The binder covers a patch of helix, strand and loop on its target, a nucleotidyl transferase of the AbiEii/AbiGii toxin family from the Bacteroidota/Chlorobiota group. This surface mixes hydrophobic side chains with charged groups and exposed backbone. The binder is a 120-residue nanobody with three binding loops, CDR1 to CDR3.

Target sequence: MTEFDQNVLAFIRACGDRDVKMLMVGGTAVNFHGYKRHSADVDFWIDISEENLMNLKAALLDIGFEFEQFPEEVYKARQNISVKISPEMELELITAFNLDKSFNEAYRSSEVVTIDDTCSYRVIGLDDLISNKQRSARPKDLLDIQVLKQIHH

Starting binder sequence: QLQLVETGGGLVKPGGSLRLSCVVSGFTSGLTVMAWVRQAPGKELEWVSDINPKLGATYYADSVKGRFTISTDNAKNTLYLQMSSLKPEDTAVYYCARRGMLTFIDIDYWGQGTQVTVSS

The predicted pose of the binder on its target:
């Protein structure tokens, strides 16, 4: 049983080393909260402050990705950041997450996961995950909500 | 401006070897994720190999595994492709490329290519 792909782990560690503020969301967060089902994607909600994006750029360079600037639409939360961390693996960094909370509010209520003594990451809190899925309300999201509520009743 | 220049192509008999080089110049702080991509006559572009020199990771297409080796020399800003056990099917223009980060910009810089011809 594999928790993360090696390249995803390298990204998480690089982001931790650079103090990048981000929250694991989406299907991987559903898995964290107890509903173990297939998820093809790894998604993070990323804080778009200039400082955090500067730190993210440094983390990306640490793992081999160099570029001049993020597109201007990223700074406006109009475009996500897709990171191809290997030929077979992409990450999605979401700049505008559909939740009736700010990034900082959700970050404060998130779950901290420790990988080892020097590496940790954050997962969106259960209530916020459910709220996000209620707002999108696709059939898959409704099933996720139903199962998560049963697990955590 | 970042530039990629390939050399080392040529004519070789089946079973032979060649080493391709790609010198990277311009505004960069060192080698990042790089790729080799090839195009045979009348065919689509085919991915050959990737290297992430920061992580020490290499990746190969199934068609070249065990025969080709990708490597870098960071001091010389040079990417290499060592090709062995060459087959006529390996005949193509070989391009050095730098991977972009964004999904819609998969490769942000290309070299002009170097011709490899495998023929008896």

All structures and binding changes described here are computed predictions, not measurements. Residues are numbered sequentially along each chain, without an antibody numbering scheme. Each design is built from and compared with the working design, the best so far, which is initially the starting binder.

## Design 1: Y59L

Problem: Does Y59L reduce how well the binder holds onto the target?

Solution: Yes, the predicted hold is greatly reduced. In CDR2, Tyr59 hydrogen-bonds to target Asn7 and rests against Ser86 and Pro87. With leucine, the binder cannot be placed reliably, which suggests that the hydroxyl, the ring or both help anchor it. Tyrosine stays.

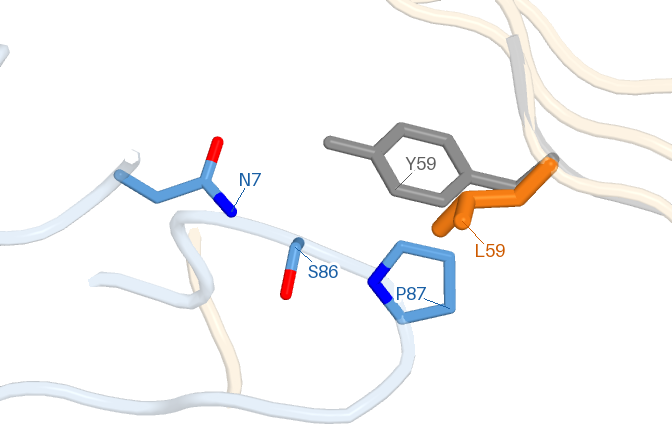
Y59L laid onto the earlier pose, with the old side chain gray, the new one orange, and target Asn7, Ser86 and Pro87 blue. Throughout, dashed lines are the polar contacts of just the one model drawn; a bond that most other predictions lack is treated as absent in the text.

## Design 2: L55F

Problem: Is L55F positive, negative or null for affinity?

Solution: Strongly negative, by prediction. Leu55 in CDR2 sits against Ala10 and Ile63 on the target's helices, whereas the phenylalanine design has no dependable binding position. The ring may be too bulky for this hydrophobic spot, and leucine remains.

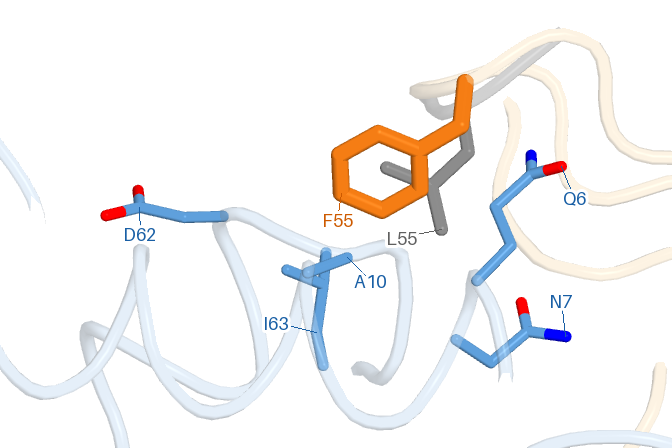
L55F beside target Asn7, Ala10, Asp62 and Ile63.

## Design 3: L102I

Problem: Does L102I weaken or strengthen the binder's grip?

Solution: Neither, the modelled grip is essentially unchanged. Leu102 in CDR3 touches target Pro71, while isoleucine finds no lasting partner. That contact seems to contribute little, and the working design keeps leucine.

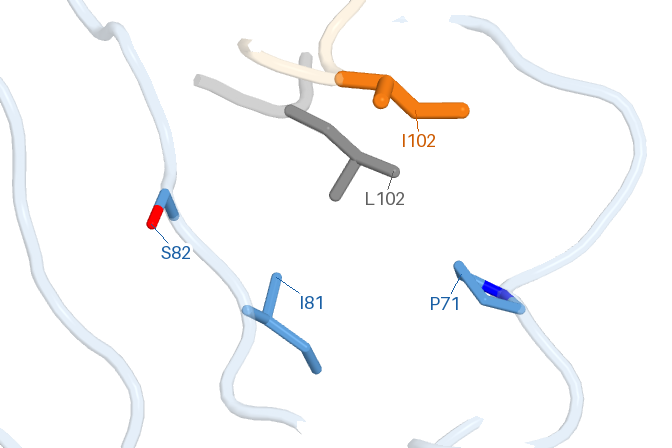
L102I with target Pro71, Ile81 and Ser82.

## Design 4: M101G

Problem: How would binding shift if the binder took on M101G?

Solution: It is predicted to strengthen. Met101 in CDR3 lies against target Leu60, Phe67 and Val83. Glycine gives up that packing but forms a backbone-to-backbone hydrogen bond with target Lys84, while binder Leu102 moves from target Pro71 to Val83. Removing the side chain plausibly lets the loop settle against the target strand. M101G is carried forward.

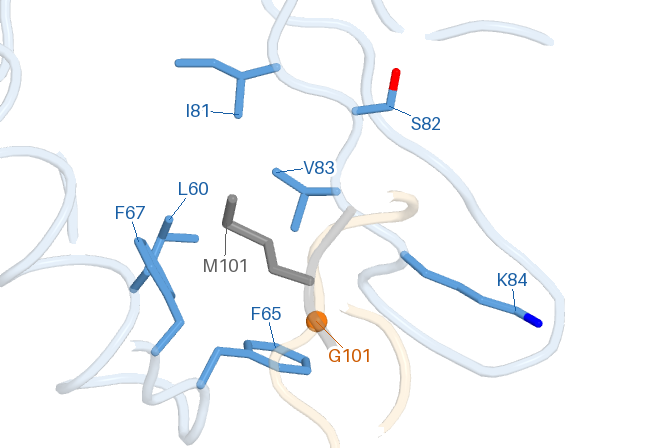
M101G among target Leu60, Phe67, Val83 and Lys84.

## Design 5: D50F

Problem: Does D50F reduce binding to the target?

Solution: Yes, it reduces predicted binding. Asp50 in CDR2 touches target Pro87, but phenylalanine makes no stable contact. Binder Arg99 gains packing against target Phe65, while binder Ser29 loses its hydrogen bond to Glu66, suggesting a disturbance that spreads across the interface. Aspartate stays.

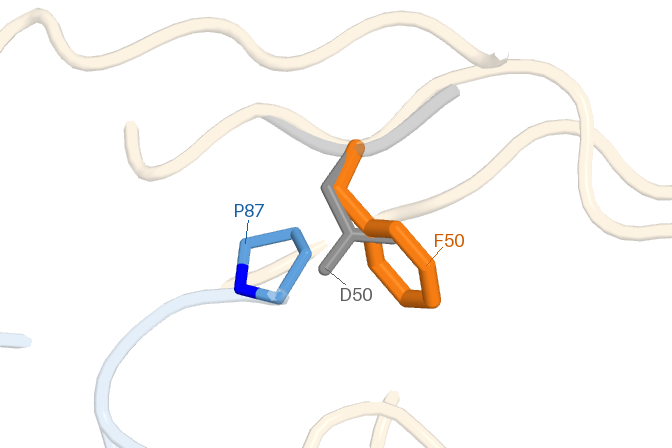
D50F near target Pro87.

## Design 6: T103S

Problem: Does T103S loosen the binder's hold?

Solution: No, the computed hold becomes firmer. Thr103 in CDR3 lies against target Ser82, their backbones joined by a hydrogen bond. Serine keeps both contacts and adds another hydrogen bond to that backbone, perhaps because its hydroxyl turns more freely without the neighboring methyl. Binder Arg98 also gains packing against target Glu66. T103S joins the working design.

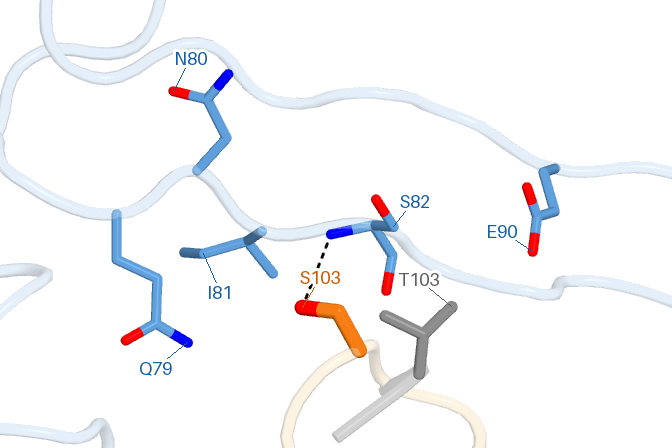
T103S with target Gln79, Asn80, Ile81 and Ser82.

## Design 7: T32M

Problem: Would you rate T32M as positive, negative or null for affinity?

Solution: Positive, by prediction. Thr32 in CDR1 touches only target Gly64, whereas methionine also reaches Leu61 and Glu66. Its longer, flexible side chain appears to cover surface that threonine leaves open. T32M is kept.

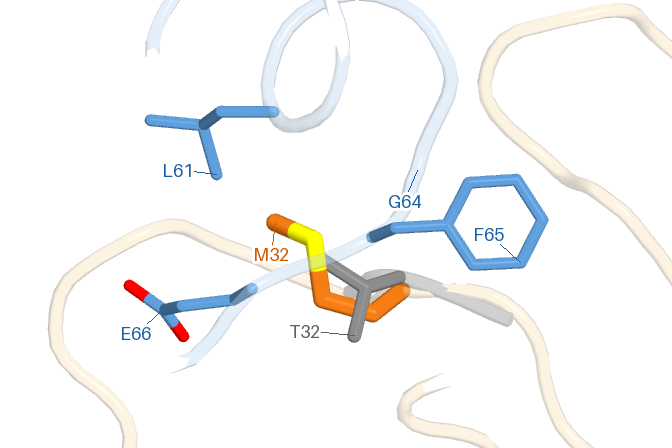
T32M beside target Leu61, Gly64, Phe65 and Glu66.

## Design 8: L55T

Problem: Does L55T weaken or strengthen the grip on the target?

Solution: It sharply weakens the predicted grip. Leucine spans target Ala10 and Ile63, but the shorter, more polar threonine reaches only Ile63. Target Glu66 also loses its hydrogen bond with binder Ser29 and its salt bridge with Arg98. Together with L55F, this suggests a site suited to a medium-sized hydrophobic residue. Leucine stays.

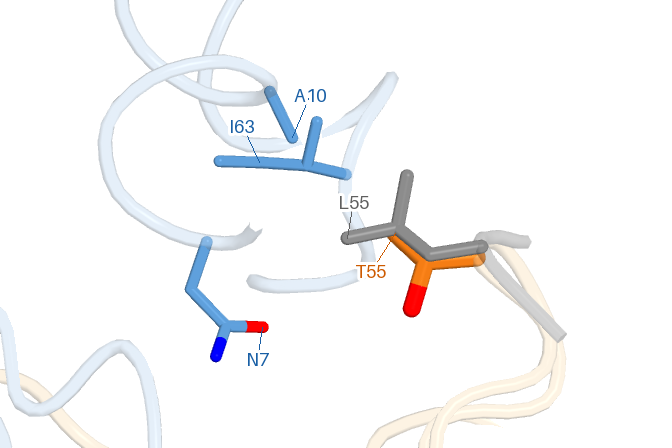
L55T near target Asn7, Ala10 and Ile63.

## Design 9: R98T

Problem: How would binding shift with R98T?

Solution: It is expected to weaken greatly. Arg98 in CDR3 forms a salt bridge with target Glu66, while the short, neutral threonine has no consistent partner. Binder Leu102, Phe104 and Ile105 gain contacts with target Phe65, Ile81 and Phe67, respectively, but these apparently cannot replace the charge pair. Arginine remains.

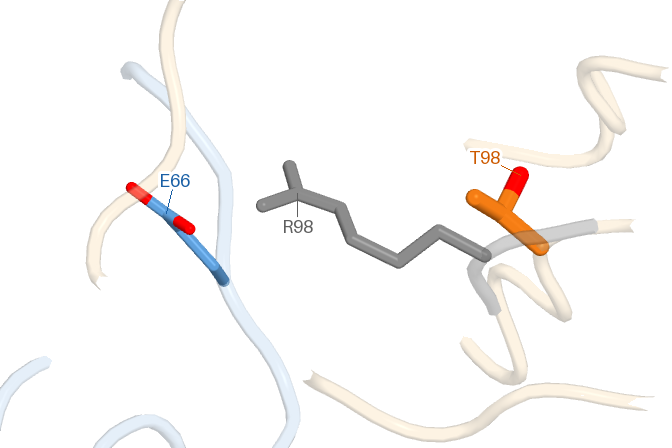
R98T with target Glu66.

## Design 10: G101A

Problem: Does G101A reduce binding?

Solution: Yes, modelled binding falls. Alanine retains glycine's backbone hydrogen bond to target Lys84 and adds contact with Phe65, while binder Leu102 picks up target Phe70. These gains do not explain the decline. Even a methyl group may crowd or strain the loop, and glycine is retained.

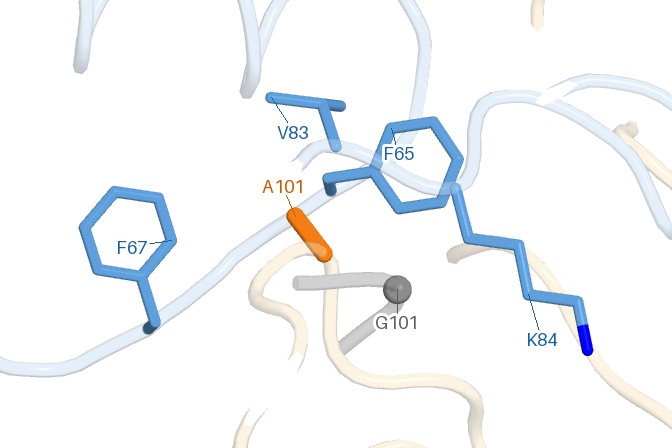
G101A among target Phe65, Phe67, Val83 and Lys84.

## Design 11: S29R

Problem: Does S29R reduce how well the binder holds on?

Solution: No, the predicted hold is about the same. Ser29 in CDR1 hydrogen-bonds to target Glu66. Arginine forms a salt bridge there instead and touches Leu61, but the cost of ordering a long, charged side chain may offset the gain. Serine stays.

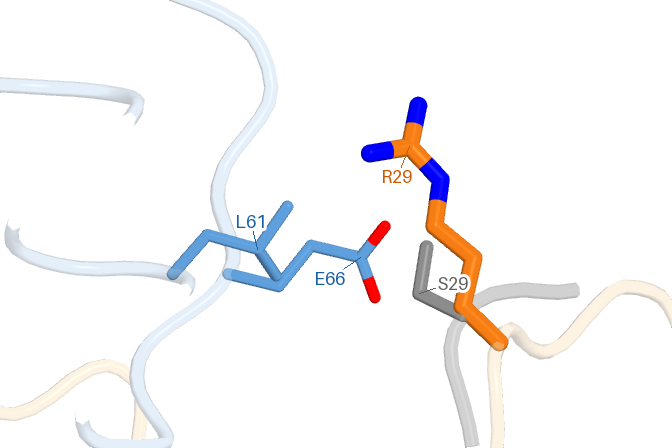
S29R beside target Leu61 and Glu66.

## Design 12: G101Q

Problem: Is G101Q positive, negative or null for affinity?

Solution: The computed effect is strongly negative. Glutamine keeps the backbone bond to target Lys84 and adds contact with Phe65. Binder Lys54 also gains target Asp62, and Phe104 gains Ile81. Again the contacts do not account for the loss, though crowding would fit glutamine faring worse than alanine. Glycine remains.

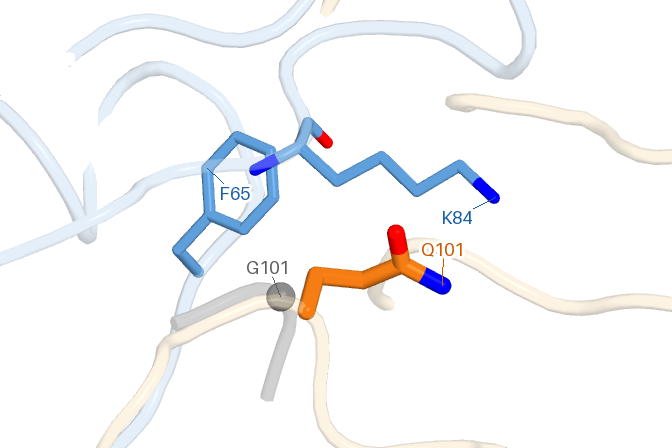
G101Q with target Phe65 and Lys84.

## Design 13: D50L

Problem: Does D50L weaken or strengthen the binder's grip?

Solution: It greatly weakens the modelled grip. Leucine loses aspartate's contact with target Pro87, and binder Gly101 loses its backbone bond to Lys84. Binder Arg99 no longer sits near that like-charged lysine, but any relief seems insufficient. Asp50, which is kept, may help position CDR3.

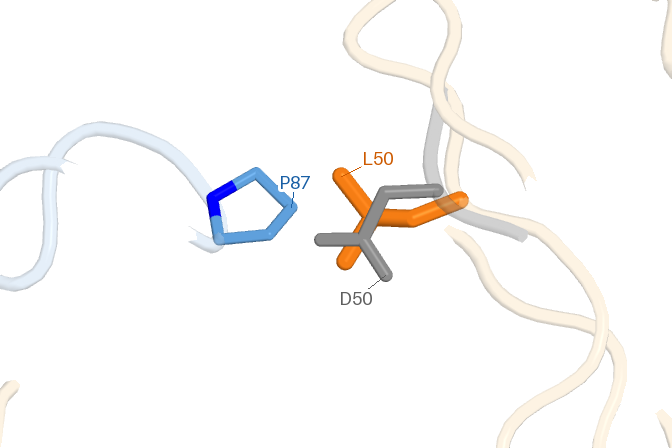
D50L near target Pro87.

## Design 14: D106I

Problem: How would binding change if the binder took on D106I?

Solution: It is predicted to weaken sharply. Asp106 in CDR3 forms a salt bridge with target Lys84 in the starting binder but only grazes it in the working design. Isoleucine makes no lasting contact, and the binder shifts position. Its Ile105 now meets Lys84, Arg99 leaves that lysine's vicinity, Gly101 loses its backbone bond, and Asp50 parts from target Pro87. Asp106 may balance the nearby positive charges, and it stays.

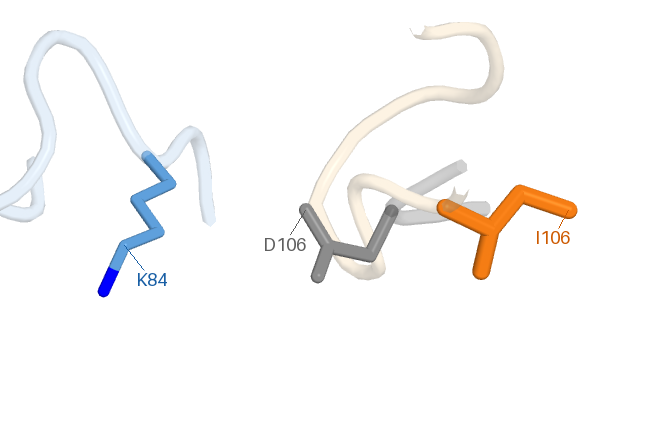
D106I with target Lys84.

## Design 15: V33I

Problem: Does V33I reduce binding to the target?

Solution: Yes, predicted binding drops steeply. Val33 in CDR1 rests against target Gly64 and Phe65 and shares a backbone hydrogen bond with Gly64. Isoleucine keeps the packing but loses the bond, perhaps because its extra carbon pushes the backbones apart. New contacts from binder Leu102 to target Phe65 and from Phe104 to Ile81 do not compensate. Valine remains.

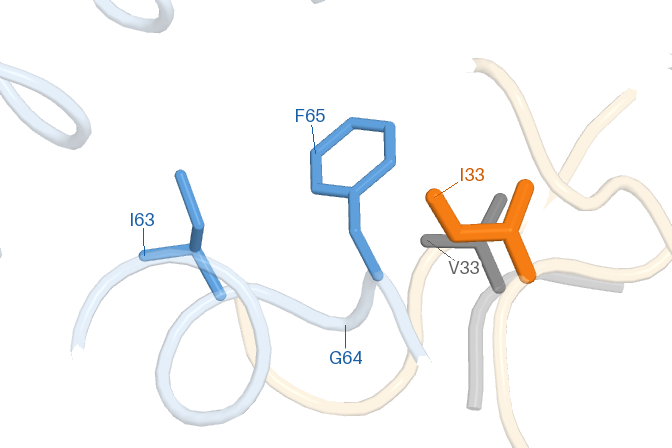
V33I beside target Ile63, Gly64 and Phe65.

## Design 16: D50Y

Problem: Does D50Y loosen the hold on the target?

Solution: Yes, the computed hold is much reduced. Tyrosine touches target Pro87 as aspartate does, so the contacts leave this unexplained. Phenylalanine, leucine and tyrosine are all larger and uncharged, suggesting that aspartate's size, charge or both matter. Asp50 stays.

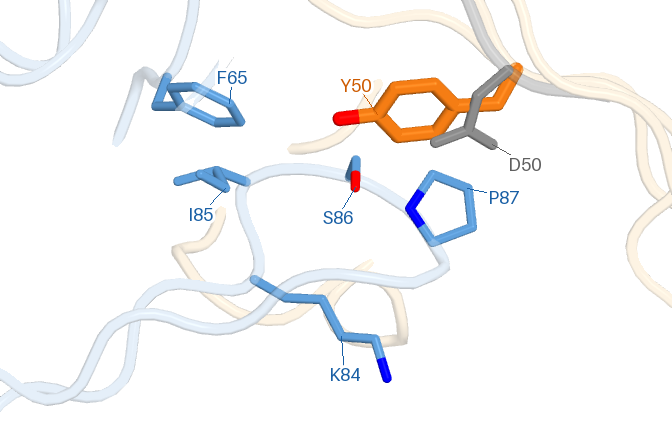
D50Y with target Phe65, Lys84, Ser86 and Pro87.

## What the target wants

The best design carries T32M/M101G/T103S. It has a confidently modelled interface and is predicted to bind far better than the starting binder.

Final binder sequence: QLQLVETGGGLVKPGGSLRLSCVVSGFTSGLMVMAWVRQAPGKELEWVSDINPKLGATYYADSVKGRFTISTDNAKNTLYLQMSSLKPEDTAVYYCARRGGLSFIDIDYWGQGTQVTVSS

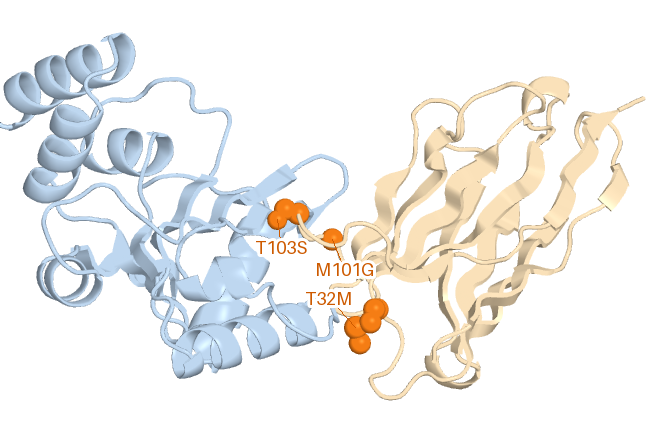
The whole final complex, with the target pale blue, the binder pale orange, and the side chains changed by T32M/M101G/T103S as orange spheres.

The predictions favor close backbone pairing in two places: binder Val33 with target Gly64, and binder Gly101 and Ser103 with the target strand at Lys84 and Ser82. At each of these binder positions, the smallest residue tried does best.

Around those bonds, they favor a long, flexible Met32 reaching target Leu61, a medium-sized hydrophobic Leu55 against Ala10 and Ile63, and an aromatic, hydrogen-bonding Tyr59 between Asn7 and Pro87. They also favor a positive Arg98 opposite target Glu66 and small acidic residues at binder positions 50 and 106. Binder positions 29 and 102 each tolerate the one alternative tried.

For predicted affinity, avoid added bulk at binder positions 33 and 101, and avoid replacing either aspartate with a hydrophobic residue. Extra packing does not reliably make up for a lost backbone bond or salt bridge on this surface.